# Editing a minibinder against a bacterial CdiA tRNA nuclease domain

The target is a bacterial tRNA nuclease CdiA C-terminal domain-containing protein.

Target sequence: MRKDMGMIADWWYEDQGSLLELHTGYRNNIKMYLPDFTILTNEGEYEFEETKGWFPPKDYTKIKLALEQYDNPITLIFANLTNCKSNRPQYNRAMRLKPHLETKGGRLILDAGKSIFKPIQFMFEY

Starting binder: SRNEERLRRLLDAIRERLARGDLSSEEFRDYKIFESLASEMLTRYPERVTEEVANTFEDVFRKLV

Predicted starting complex, target first:
């Protein structure tokens, strides 16, 4: 979509050349992170996007490490993450990550989903 | 359960389409959103996968695909 409108130069789904090594600092452990999308900007820079349906602590840690160890902007995208009881831990983690995303030039998007997803999303809320 | 199997089949189908990669950028994002929601329901809330839930996912799948 953004390429079709001239906003980016190119993009890829799960580009293996963008596979990031994340150093955990524990027992020399290395975690691997493959971003959902890699974007080449018109300025020739690479950015990443990550789409989540569920945001557990392990995924928070993964993205935080990527932000600490790489200079690339990362945008974290949720279809519809609201501050309701069932979502509160995920919502709080996302909001805690938001300034780190923005410092590197990325964004947190909480409501990127089309209305067709709303019936499913209501099934998670309580 | 049979309804969990129905939802698993939809998840497998969307994953297969994502893997083929003959999709627009909008389709990739929509399919990834569907994959994330179906996967989350099956892994975190399998006890909630009633016939109504499976039907709802199936209806959305048909609108996407």
């Amino acid at each position: 979509m953004r390429k079709d409108m001239g906003m980016i130069a190119d993009w890829w789904y799960e580009d293996q050349g963008s596979l990031l090594e994340l150093h955990t600092g524990y027992r020399n452990n290395i975690k691997m992170y493959l971003p959902d999308f890699t974007i080449l900007t018109n300025e020739g820079e690479y950015e990443f996007e990550e789409t989540k349906g569920w945001f557990p602590p392990k995924d928070y840690t993964k993205i935080k490490l990527a932000l600490e160890q790489y200079d690339n902007p990362i945008t974290l995208i949720f279809a519809n993450l609201t501050n309701c009881k069932s979502n509160r831990p995920q919502y709080n983690r996302a909001m805690r990550l938001k300034p780190h995303l923005e410092t590197k030039g990325g964004r947190l998007i909480l409501d990127a989903g089309k209305s067709i997803f709303k019936p499913i999303q209501f099934m998670f809320e309580y | 359960s049979r309804n969990e199997e129905r939802l698993r089949r939809l998840l497998d189908a969307i994953r297969e389409r994502l893997a083929r990669g003959d999709l627009s950028s909008e389709e990739f994002r929509d399919y990834k959103i569907f994959e994330s929601l179906a996967s989350e329901m099956l892994t975190r809330y399998p006890e909630r996968v009633t016939e109504e839930v499976a039907n709802t996912f199936e209806d959305v799948f048909r609108k996407l695909v």

All structures and effects on binding described here are computed predictions, not measurements.

## I33Y

Q: Does I33Y help or hurt the binder's predicted binding?

A: It hurts. In the binder's second helix, I33 rests against target A79 and F117. Tyrosine keeps both, reaches target K52 and G53, and hydrogen-bonds to Q121. The added contacts do not explain the loss, though burying a hydroxyl may be costly. The starting design remains the current lead.

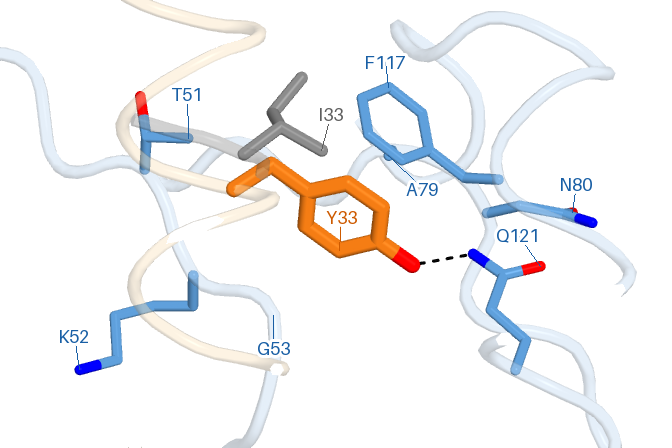
I33Y near target A79, F117 and Q121, with the old side chain gray, the new one orange and target residues blue. Each close-up shows one of several predicted models, with close polar atoms joined by dashes; the discussion ignores those that don't recur across predictions.

## V53L

Q: Would the V53L mutant be expected to outcompete the current lead?

A: No, it would plausibly lose by a wide margin. V53, in the binder's third helix, packs against target M123, which leucine only grazes. The longer, differently branched side chain probably fits poorly.

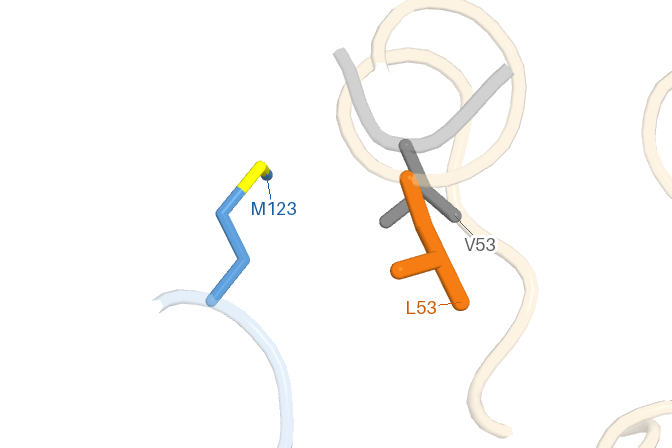
V53L beside target M123.

## E40Q

Q: Does E40Q weaken predicted binding?

A: No, it looks unaffected. In the binder's second helix, glutamate and glutamine both lie against target W54 and F124, suggesting that the charge is dispensable in this design. The edit is not kept.

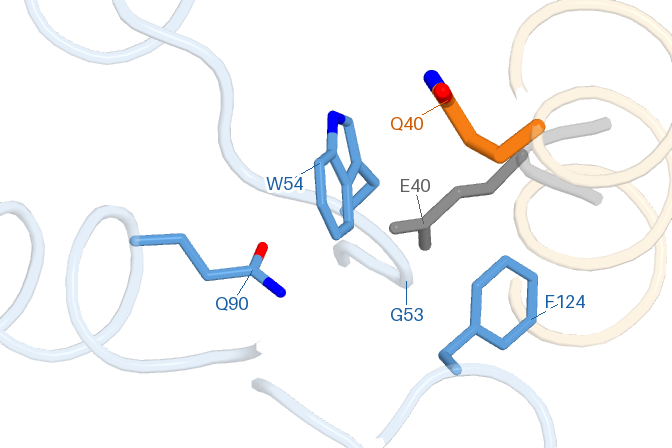
E40Q near target W54 and F124.

## E40M

Q: How is modelled binding affected by E40M?

A: Negatively. Methionine touches the same target residues, W54 and F124, so the contacts give no reason. Since glutamine is tolerated, the position may prefer a polar tip.

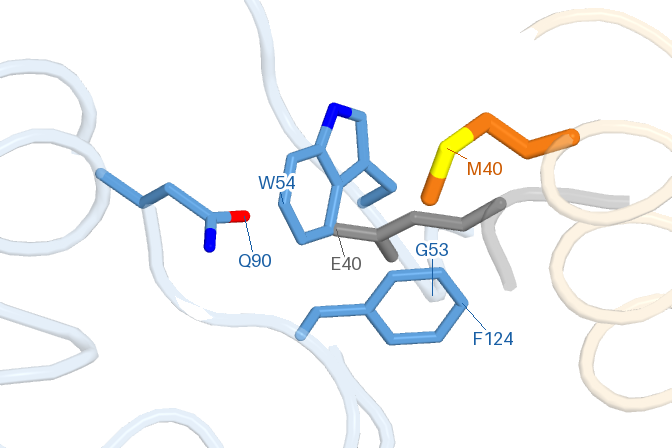
E40M near target W54 and F124.

## E52D

Q: Should E52D count as a predicted gain in binding?

A: No, it is neutral and is not kept. Either acid in the binder's third helix only brushes target M123, so shortening it probably matters little. Elsewhere, binder K32 loses touch with target T51 at no evident cost.

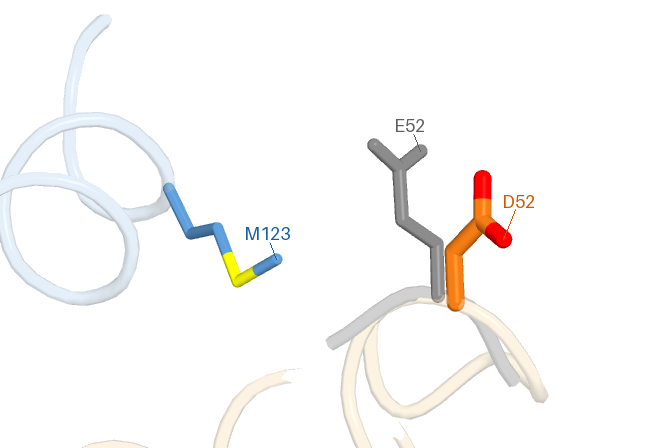
E52D beside target M123.

## V60L

Q: How does the V60L mutant compare with the current lead in predicted affinity?

A: It falls far short. V60, in the binder's third helix, sits against target I116, F117 and I120. With leucine, the complex cannot be modelled reliably. This hydrophobic patch may have no room for an extra carbon.

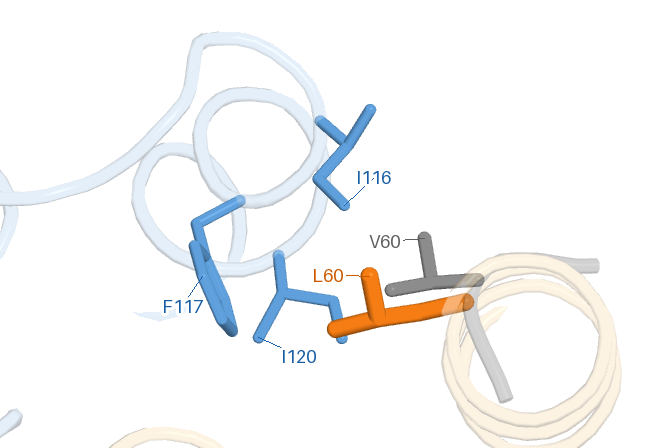
V60L near target I116, F117 and I120.

## E47D

Q: Does E47D help or hurt predicted binding?

A: Neither, and it is not kept. This binder loop position makes no lasting contact with the target as either acid, which probably explains the indifference.

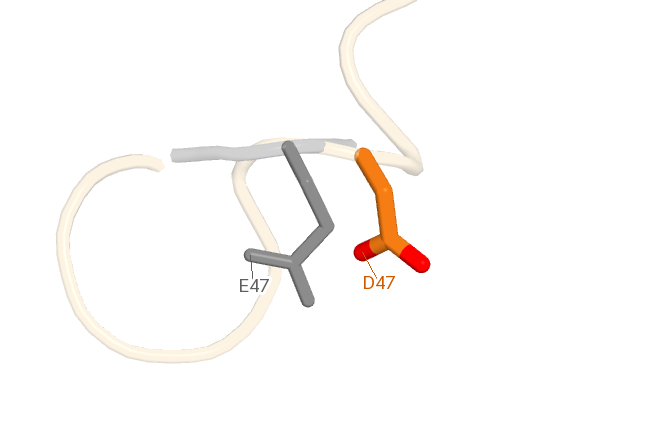
E47D, with no target residue close enough to draw.

## K32I

Q: Would the K32I mutant be expected to outcompete the current lead?

A: No, it would plausibly lose. From the binder's second helix, K32 forms salt bridges with target E14 and D36 and a hydrogen bond to Y13. Isoleucine can do neither and touches target F37 instead. The binder shifts: its L18 and F28 leave target Y13, and its S25 leaves W11. A new hydrogen bond from binder E35 to target Y13 apparently cannot replace the lysine's anchoring.

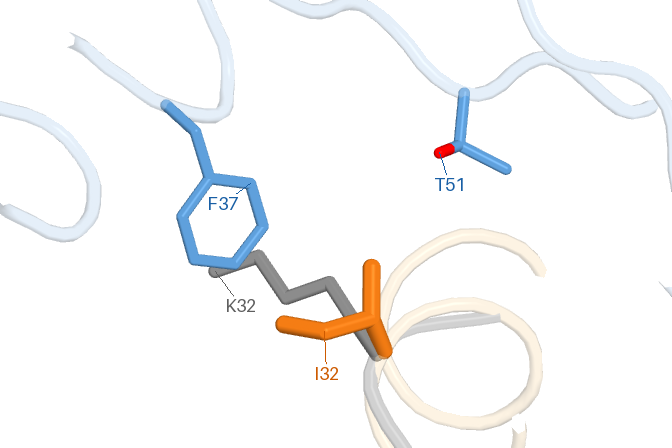
K32I near target F37 and T51, with the old binder laid onto the new pose.

## M41Y

Q: Does M41Y weaken predicted binding?

A: Yes, severely. M41, late in the binder's second helix, packs against target F124. The mutant yields no trustworthy binding pose, perhaps because a rigid ring cannot fit where flexible methionine does.

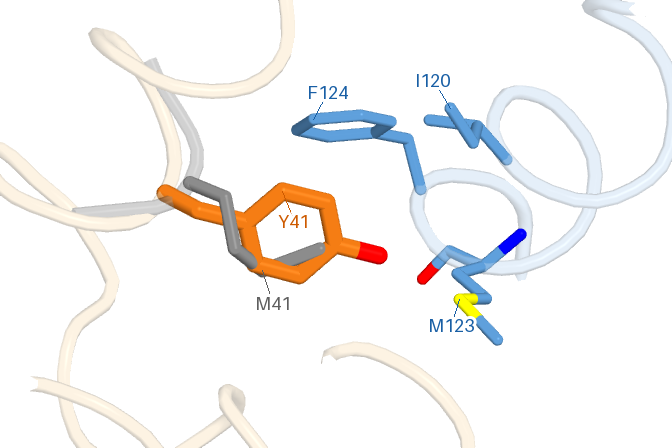
M41Y near target I120, M123 and F124, with the mutant laid onto the earlier design's pose.

## D30W

Q: How is modelled binding affected by D30W?

A: Negatively. D30, in the binder's second helix, touches target F117 and forms a salt bridge with K114. Tryptophan keeps F117 and reaches target A112 and G113, but gives up the bridge. Binder E26 also loses its bridge to K114. A small acid seems better suited to this lysine's surroundings.

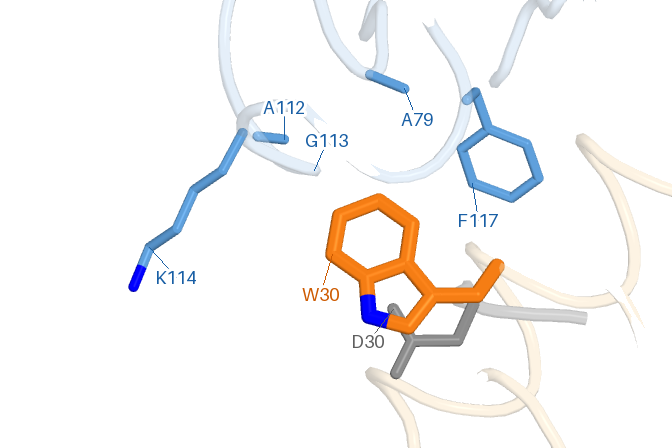
D30W near target A112, G113, K114 and F117.

## S25Y

Q: Should S25Y count as a predicted gain in binding?

A: Yes, and this mutant becomes the current lead. Early in the binder's second helix, S25 touches only target W11. Tyrosine packs against target R2, W11 and F37 and hydrogen-bonds to R2 and E49. A ring with a polar tip suits this mixed surface, apparently outweighing the salt bridges lost from binder E26 to target K114 and from binder R29 to target E49.

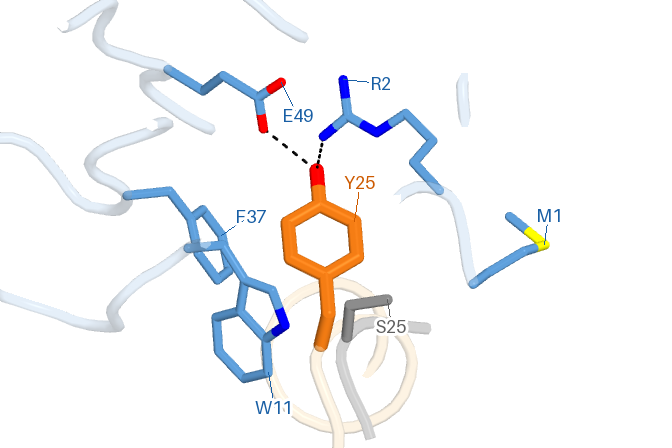
S25Y near target R2, W11, F37 and E49.

## E40M with Y25

Q: How does E40M compare in predicted affinity with the current lead, which now carries Y25?

A: It falls short. Methionine keeps target F124 but trades W54 for G53. Binder Y25 loses its hydrogen bond to target R2, and binder D30 and I33 slip off target F117. These losses may outweigh the restored bridge between binder R29 and target E49.

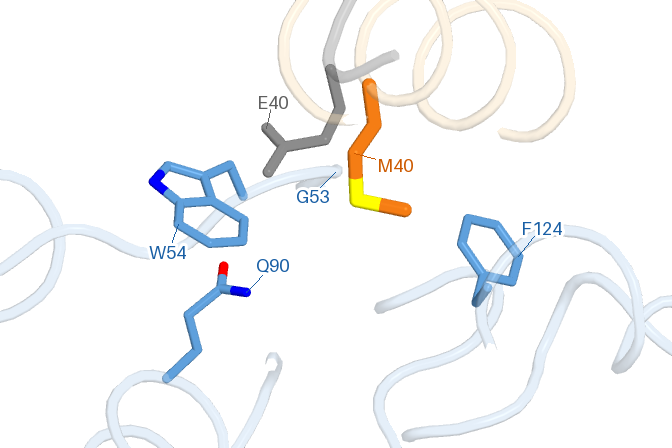
E40M near target G53, W54 and F124.

## I33F

Q: Does I33F help or hurt predicted binding?

A: It helps, and joins S25Y in the current lead. Here, binder I33 touches target A79, A112 and F117. Phenylalanine keeps these and adds T51, I77, F78 and G113, apparently filling a largely nonpolar pocket. Binder R48 also gains a hydrogen bond to the backbone of target M123. Tyrosine's earlier loss may reflect its hydroxyl, although that mutant also lacked Y25.

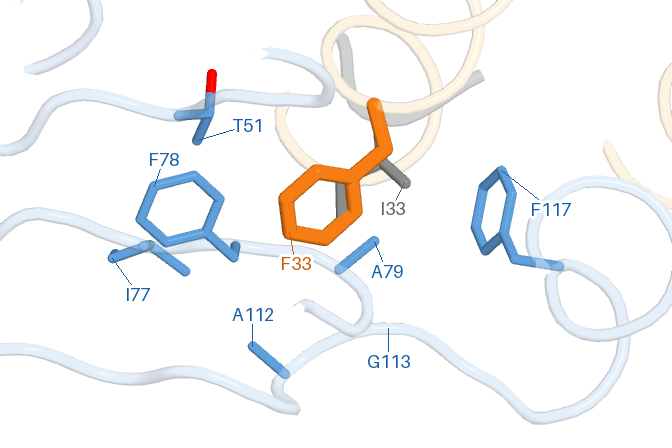
I33F among target T51, I77, F78, A79, A112 and F117.

## D30I

Q: Would the D30I mutant be expected to outcompete the current lead?

A: No, it would plausibly lose. Isoleucine keeps target F117 but drops the salt bridge to K114. Hydrogen bonds from binder Y25 to target R2 and from binder R48 to target M123 also disappear. As with tryptophan, a hydrophobic side chain seems a poor substitute for this acid.

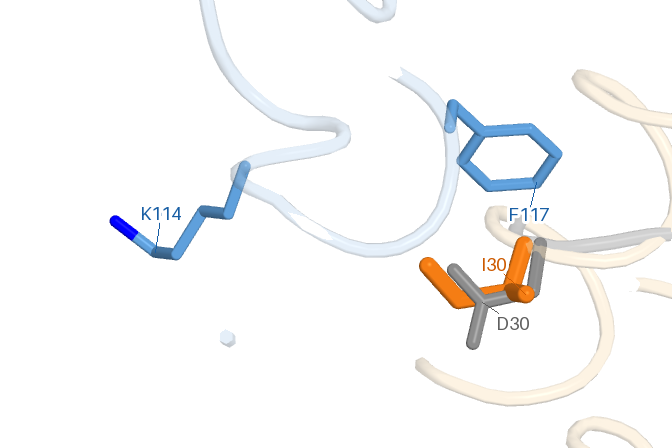
D30I near target K114 and F117.

## E40M with Y25 and F33

Q: Does E40M weaken predicted binding when the binder carries Y25 and F33?

A: Yes, it does. Methionine retains target W54 and F124, and binder S36 even gains a hydrogen bond to the W54 backbone. The contacts do not account for the drop, but it again suggests that position 40 prefers a polar side chain.

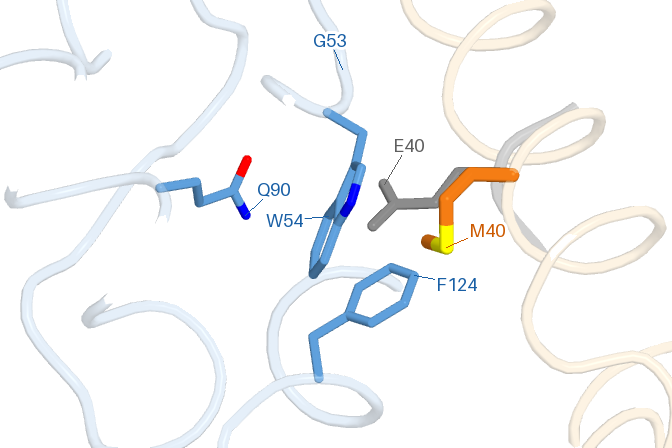
E40M beside target W54 and F124.

## F34V

Q: How is modelled binding affected by F34V?

A: Very negatively. In the current lead's second helix, F34 only skims target F117 and I120, while valine packs against F117. That does not explain so large a loss. Binder V60 leaves target I116 and binder R48 loses its bond to target M123, so the ring may help position the binder's helices.

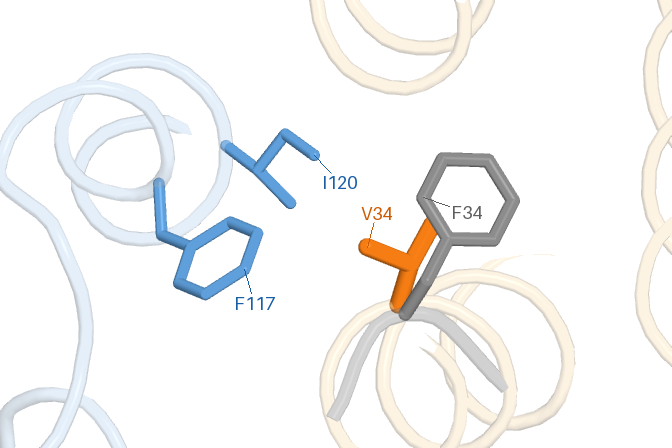
F34V near target F117 and I120.

## F33W

Q: Should F33W count as a predicted gain in binding?

A: No, it is a large loss. Tryptophan touches the same target residues as phenylalanine, but its larger ring may crowd the pocket. Binder K32 loses its salt bridge to target D36 while gaining a hydrogen bond to Y13, and binder Y25 loses its bond to target R2.

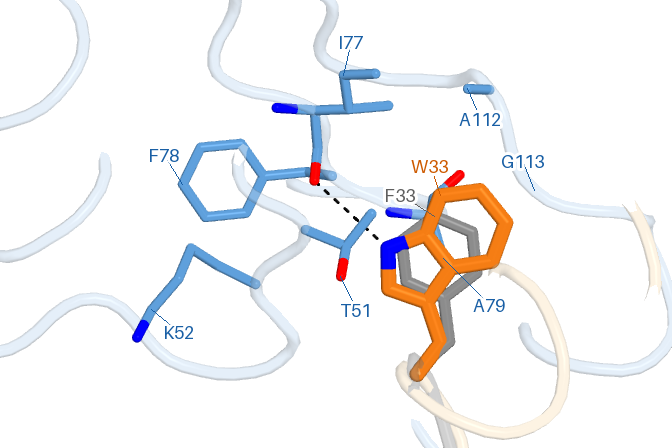
F33W among target T51, I77, F78, A79 and A112.

## L37Y

Q: How does the L37Y mutant compare with the current lead in predicted affinity?

A: It outperforms it and becomes the current lead. L37, in the binder's second helix, packs against target F117, I120, Q121 and F124. Tyrosine gives up F124 but reaches G53, W54 and A79 and hydrogen-bonds to Q121. It probably fills spare room while satisfying its hydroxyl. The gain comes even though binder D30 loses its salt bridge to target K114.

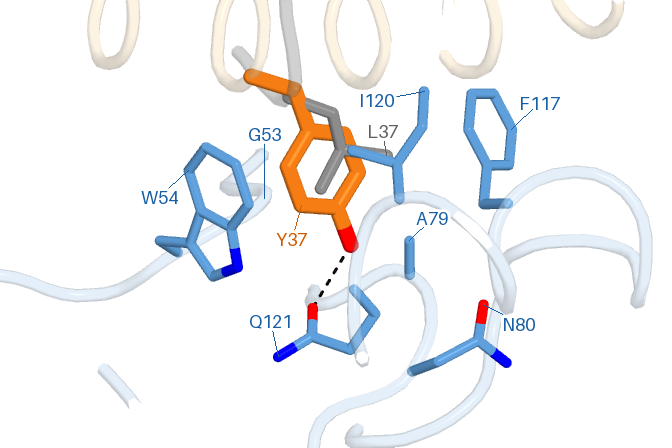
L37Y near target G53, W54, A79, F117, I120 and Q121.

## L18W

Q: Does L18W help or hurt predicted binding?

A: It hurts, and is not kept. In the binder's first helix, either residue rests on target Y13, so the extra bulk finds no new partner. The bridge from binder D30 to target K114 returns, and the contacts leave the decline unexplained.

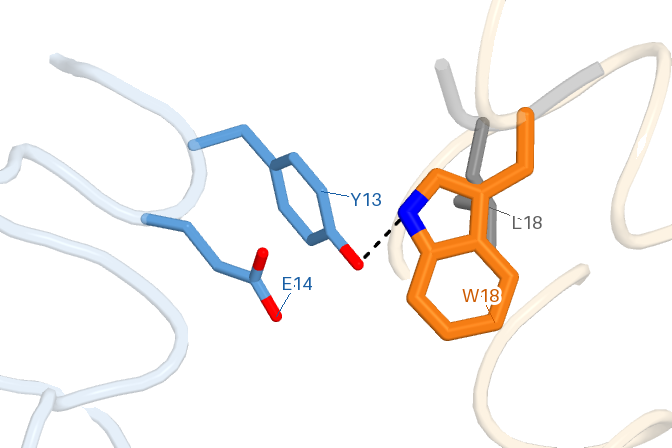
L18W near target Y13 and E14.

## The final design

The best design carries S25Y, I33F and L37Y. It is predicted to bind far better than the starting binder, with a confidently modelled interface.

Final binder: SRNEERLRRLLDAIRERLARGDLSYEEFRDYKFFESYASEMLTRYPERVTEEVANTFEDVFRKLV

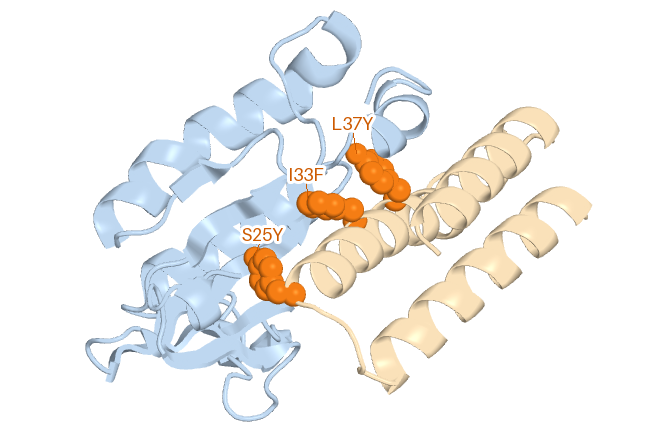
The final complex, with the target pale blue, the binder pale orange and side chains that differ from the start as orange spheres.

## What this target wants

The predictions favor well-fitted aromatic rings along the binder's second helix. Tyrosine at 25 covers target W11 and F37 while bonding to R2 and E49. Phenylalanine at 33 fills the pocket around target I77, A79 and F117, where tyrosine and tryptophan fare worse. Tyrosine at 37 reaches target W54 and bonds to Q121.

They also favor polar residues nearby. Binder K32 pairs with target E14 and D36. Position 40 accepts glutamate or, in the starting design, glutamine, but methionine loses each time; in the final model, binder E40 bonds to target K58 and Y126. Aspartate at 30 beats both hydrophobic replacements, although its bridge to target K114 is absent from the final design.

Elsewhere, the predictions favor keeping binder L18, F34, M41, V53 and V60. The edits to avoid most are shrinking F34 to valine and enlarging F33, M41 or either valine, while swapping acids at 47 and 52 changes little. Against this target, added bulk appears to pay only where the surface has room for it.